Student: The target is endodeoxyribonuclease RusA: MGFKTYKYRLPFKPDTVNSHWIITSRGKALSKEGKQFRKDVQNYIKLYKIYRFVGEIKVRIKLFFKDKRKRDVDNYLKGILDSFNGILWNDDSQIYCLQVTKELSKDNFFEIEIEGTE
The starting design is a 72-residue minibinder: MTTKEFLEYIRRRLERAAARSGNSSETSERVYLMIEIFEKFFKRYSSSMSDEFLKDTARFVIEVAEDALKAQ

The two are predicted to dock like this:
Amino acid sequence: MGFKTYKYRLPFKPDTVNSHWIITSRGKALSKEGKQFRKDVQNYIKLYKIYRFVGEIKVRIKLFFKDKRKRDVDNYLKGILDSFNGILWNDDSQIYCLQVTKELSKDNFFEIEIEGTE
Amino acid sequence: MTTKEFLEYIRRRLERAAARSGNSSETSERVYLMIEIFEKFFKRYSSSMSDEFLKDTARFVIEVAEDALKAQ
Repeated sequence: MGFKTYKYRLPFKPDTVNSHWIITSRGKALSKEGKQFRKDVQNYIKLYKIYRFVGEIKVRIKLFFKDKRKRDVDNYLKGILDSFNGILWNDDSQIYCLQVTKELSKDNFFEIEIEGTE
Repeated sequence: MTTKEFLEYIRRRLERAAARSGNSSETSERVYLMIEIFEKFFKRYSSSMSDEFLKDTARFVIEVAEDALKAQ
């Protein structure tokens, strides 16, 4: 039994938690920016040959930012996971290991790498 | 060739590929989807990206479209 590994590059600046969701009288909801980010990411990923993992997975996210502003990497996780839930995997509970890094780049974008059996 | 000219060339190439794939509605629909994704992406994000990153992204789209046409 071998692992399968798929890597995707998304040419979008990652959303923060606060930019992706807003608090409403009915509870937490996607913001205008969050809806747009999720829609754009979900449309772009269709350019790839998608493999949807059904078992336990390890997820690695690389964040690339144009500037050296102080950023908490965990603020950028939930917007990305929200965008791929039901697309690259069935449910976030499949993730037994999640890694995130950030680095300086000429452009804002992110990469996601997923590995697991099957 | 400028970035804008390159992107217009890619768009025209994708449109011609969609027209040539008239024997397979599935292939034609996939190429039109790629054109739609490309145009929305370019319109929304091109001003915030370096020329090199935008050209690399555009090359990726054309490679996907060409692979789809060859598989047909």
Where do they meet?

Tutor: Binder M34, I37, F60 and V61 cover the target around L47 and Y48, while binder F41, F53 and T57 surround target P11. Binder R44 and Y45 make polar contacts with target D40, and S50 with target D107. All structures and binding changes here are computed, not measured.

Student: Suppose someone swaps in T57I. Is that an upgrade?

Tutor: Yes, a predicted upgrade, and it becomes the parent sequence. Both side chains rest on target P11 from helix 3, but isoleucine probably suits that nonpolar ring better than threonine's hydroxyl does.

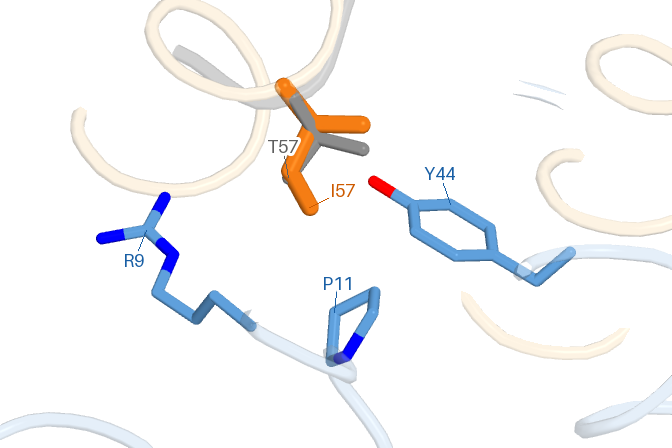
T57I near target R9, P11 and Y44, with the old side chain gray, the new orange and target residues blue. The close-ups each come from a single predicted structure, whose polar contacts are dashed; the text goes by what most predictions agree on, which may be fewer bonds.

Student: After V64F, does it bind more or less avidly?

Tutor: Less avidly, by prediction. This helix 3 valine grazes target L47, whereas phenylalanine reaches L47, Y48 and K49. Those added contacts don't explain the drop.

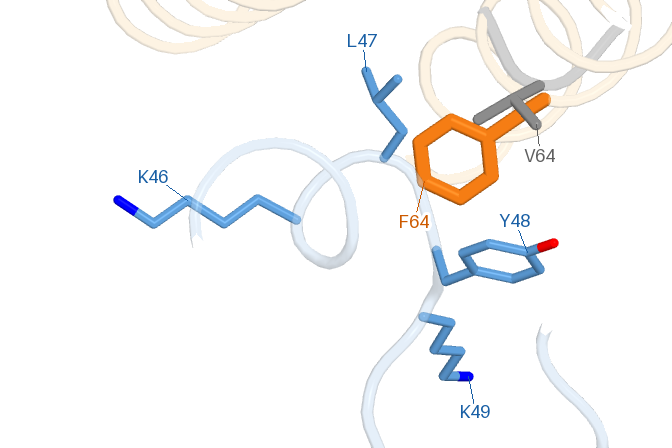
V64F beside target K46, L47, Y48 and K49.

Student: I'm considering ordering Y45E with F53Q. Better or worse?

Tutor: Far worse in the model, with no reliable placement of the binder. In the parent sequence, loop residue Y45 contacts target F12 and D40, and F53 on helix 3 covers target P11, D107 and F109. Losing aromatic packing may be responsible.

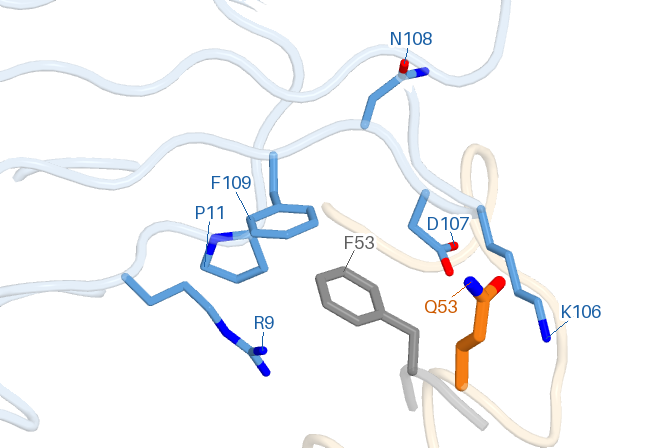
F53Q laid onto the parent sequence's pose, near target P11, D107 and F109.

Student: Would Y45E with V61I be an upgrade?

Tutor: Yes, predicted binding improves, and both join the parent sequence. E45 gives up tyrosine's packing and its hydrogen bond to target D40, while position 61 on helix 3 still just brushes target L47. Elsewhere, binder K40 gains a salt bridge to D40, and binder L33 and I37 pick up target K46 and Y44, respectively. That rearrangement may help, but neither substitution can claim it alone.

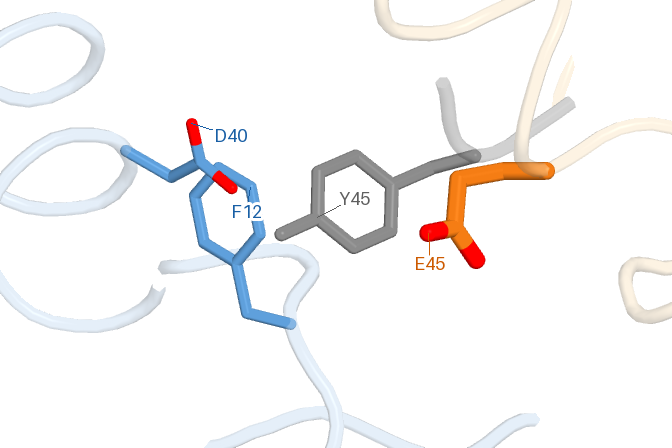
Y45E beside target F12 and D40.

Student: With S50D and V64I, is binding more or less avid?

Tutor: Far less, the model suggests, and no dependable pose emerges. Loop residue S50 hydrogen-bonds to target D107, so aspartate there plausibly repels it. V64 only skims target L47, though its substitution could contribute too.

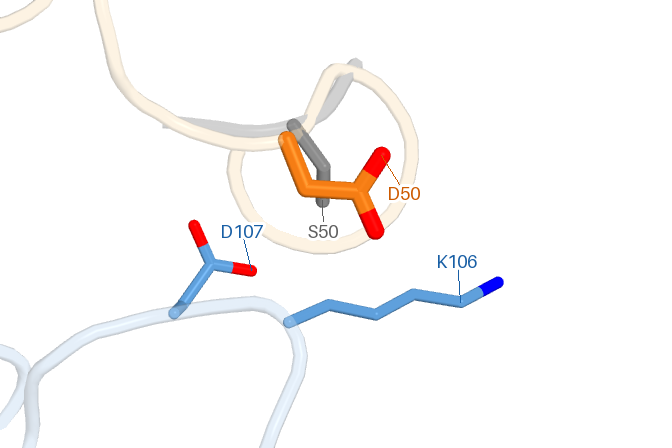
S50D near target K106 and D107.

Student: Is a variant with I37V, F41L and S48H better or worse?

Tutor: Neither; predicted binding is about the same, so the parent sequence stays. On helix 2, V37 keeps target Y44 and L47 and adds N43, while L41 keeps target P11 and trades F12 for Y44. In the loop, H48 loses serine's backbone hydrogen bond with target K66. Binder R30 also loses its hydrogen bond to target K46's backbone. Smaller nonpolar residues seem tolerable at 37 and 41.

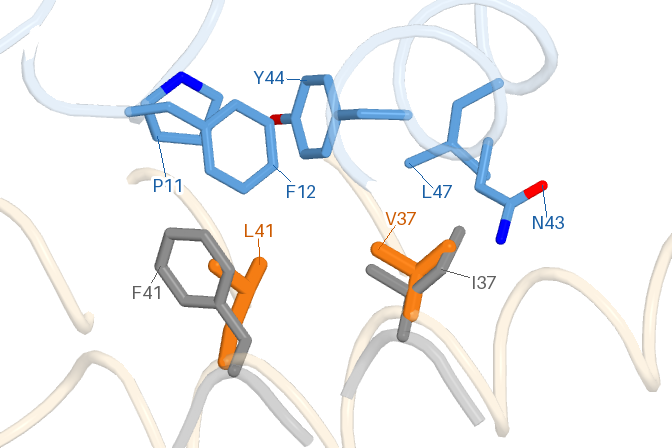
I37V and F41L among target P11, F12, N43, Y44 and L47.

Student: Suppose E52R and F60V go in. An upgrade?

Tutor: No, a large predicted downgrade. On helix 3, reversing E52's charge removes its salt bridge to target K106. F60 spans target Y44, L47 and Y48, whereas valine hardly reaches Y44. Binder K40 gains target F12, but R30's bond goes. Either substitution could be costly.

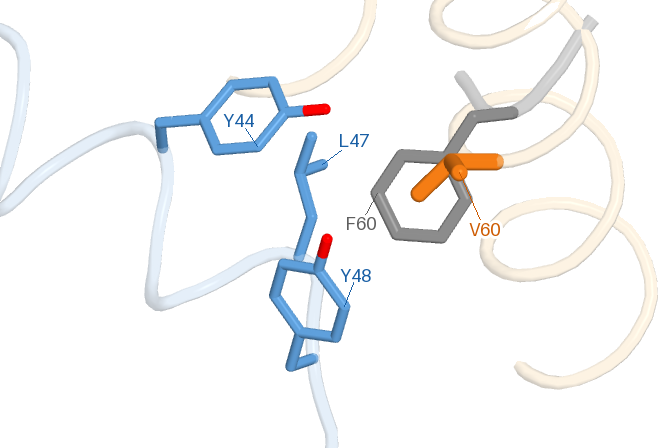
F60V facing target Y44, L47 and Y48.

Student: After L33T with V64F, more or less avid?

Tutor: Much less, as modelled. Shortening L33 on helix 2 loses its packing on target K46, and binder R30's bond disappears. F64 settles against target L47, apparently without compensating.

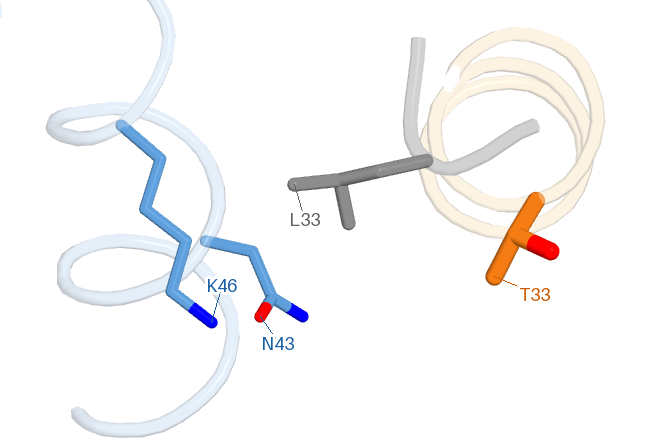
L33T near target N43 and K46.

Student: If I order G22K with V64F, should I expect better or worse?

Tutor: Worse; predicted binding drops. Loop position 22 has no lasting target contact either way. F64 lies against target L47 and Y48, and binder R30's bond is lost again, so the ring may disturb the local fit.

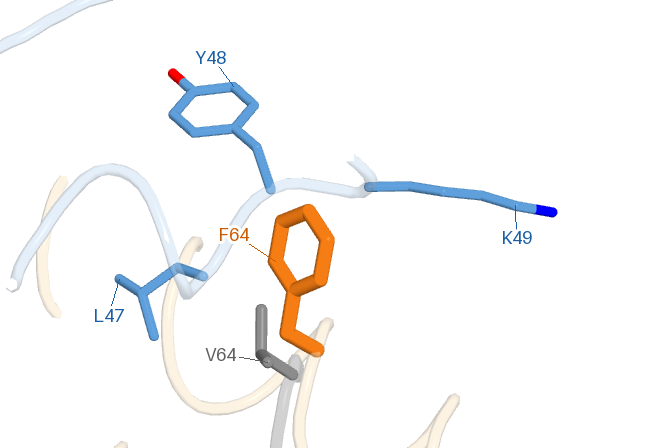
V64F beside target L47, Y48 and K49.

Student: Would L33T, M49H and D56L together be an upgrade?

Tutor: No, a steep computed downgrade. Loop residue M49 lightly touches target P11 and D107; histidine packs against D107 and hydrogen-bonds to the backbones of P11 and N108. L56 on helix 3 newly grazes target R9. However, T33 scarcely reaches target K46, and binder R30's bond and K40's salt bridge vanish, perhaps outweighing those gains.

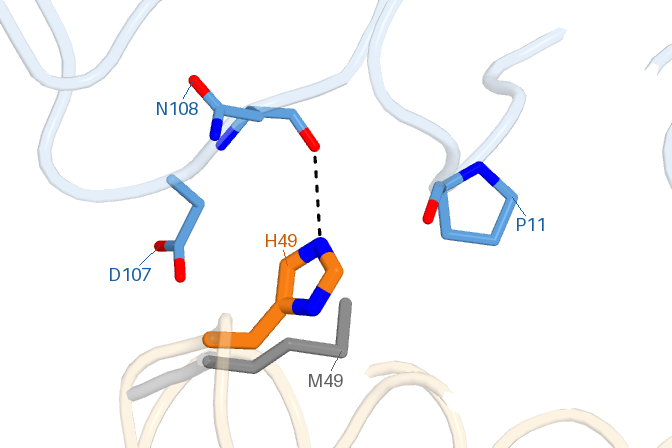
M49H near target P11, D107 and N108.

Student: How avidly does it bind after F41K, F53E and F60E?

Tutor: Far less avidly, by prediction, with no trustworthy pose. These three rings cover target P11, F12, F109, Y44, L47 and Y48. Charged replacements would probably pay heavily to shed water against that largely nonpolar surface.

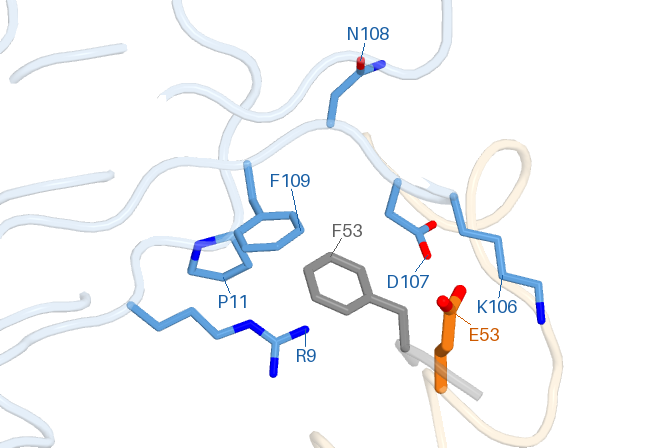
F53E laid onto the parent sequence's pose, near target R9, P11, D107 and F109.

Student: Is V64F alone better or worse on the current parent sequence?

Tutor: Far worse in the prediction. Phenylalanine contacts target L47 more fully than valine, but binder R30 loses its bond to target K46. The larger ring may be crowding this end of the interface.

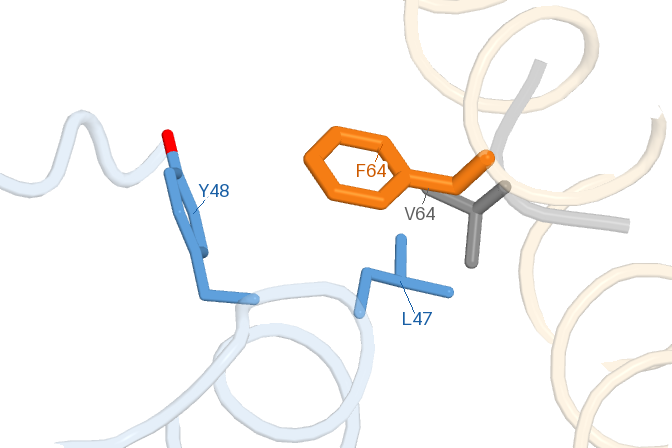
V64F next to target L47 and Y48.

Student: Suppose someone swaps in L33F and S50N. An upgrade?

Tutor: No, a predicted downgrade. F33 keeps target K46 and adds N43, and N50 retains serine's hydrogen bonds with target D107. Binder R30's bond is the visible loss, but the contacts don't say which substitution hurts.

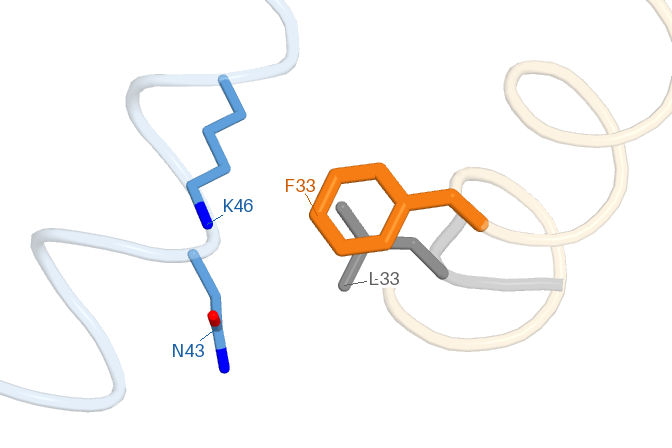
L33F beside target N43 and K46.

Student: After L33T, M34A and V64F, more or less avid?

Tutor: More avid, the model says, and all three enter the parent sequence. T33 keeps target K46, shrinking M34 on helix 2 mostly releases target L47, and F64 now lies against both. Binder R30's bond is lost here too, so it appears dispensable. Only M34A separates this from the much poorer L33T and V64F variant, which suggests that alanine makes room for the ring.

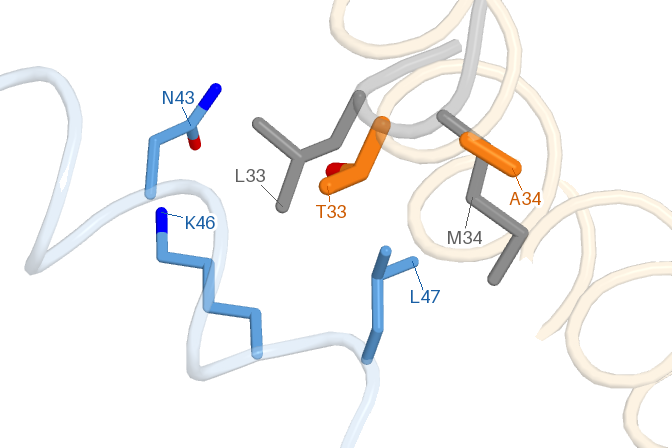
L33T and M34A near target N43, K46 and L47.

Student: I'm weighing an order for S21A. Better or worse?

Tutor: Neither; computed binding is about the same, and it isn't kept. This helix 1 position makes no consistent target contact as serine or alanine.

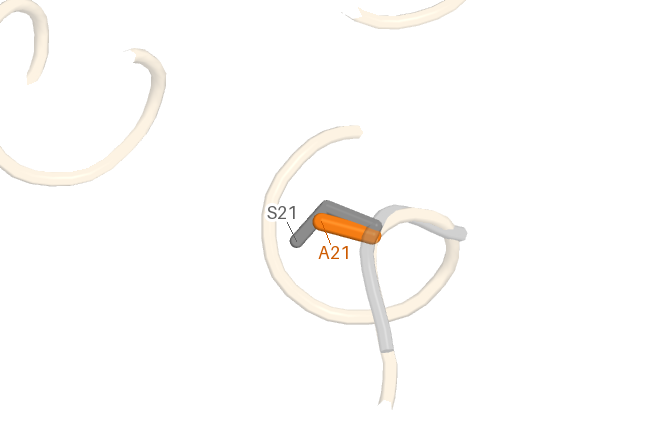
S21A, with no target residue close enough to draw.

Student: Would F53E with F60E be an upgrade?

Tutor: No, a modelled downgrade. E53 forms a salt bridge with target R9, but loses P11 and F109 and sits against the like-charged D107. E60 hydrogen-bonds to target Y44 while abandoning L47 and Y48. The polar contacts apparently cannot replace the rings' packing.

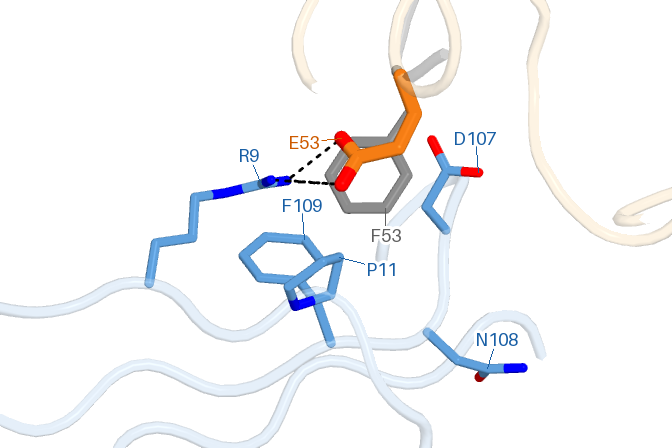
F53E among target R9, P11, D107 and F109.

Student: Which design comes out best overall?

Tutor: The one carrying L33T, M34A, Y45E, T57I, V61I and V64F. It has a confidently modelled interface and is predicted to bind far better than the start: MTTKEFLEYIRRRLERAAARSGNSSETSERVYTAIEIFEKFFKRESSSMSDEFLKDIARFIIEFAEDALKAQ

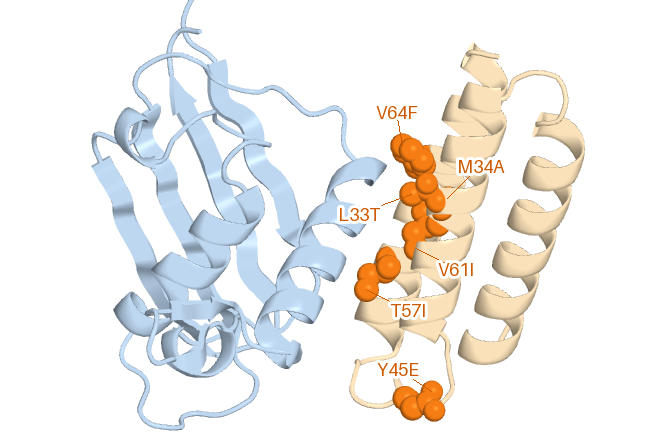
The final complex, target pale blue and binder pale orange, with side chains that differ from the start as orange spheres.

Student: So what does this target want from a binder?

Tutor: The predictions favor nonpolar cover for two patches. Binder F41, F53 and I57 surround target P11, while binder I37, F60 and F64 gather around target L47, with T33 on neighboring K46. Positions 53 and 60 seem to need their large rings, though they only change alongside other substitutions; 37 and 41 appear to accept smaller hydrophobic residues. Phenylalanine at 64 is favored only in the company of A34 and T33.

Around those patches, the predictions favor complementary polar partners: binder K40 for target D40, E52 for target K106, and a small, neutral S50 for target D107. They argue against acids facing D107, charges replacing the aromatic rings, and a bulky residue at 64 while M34 remains.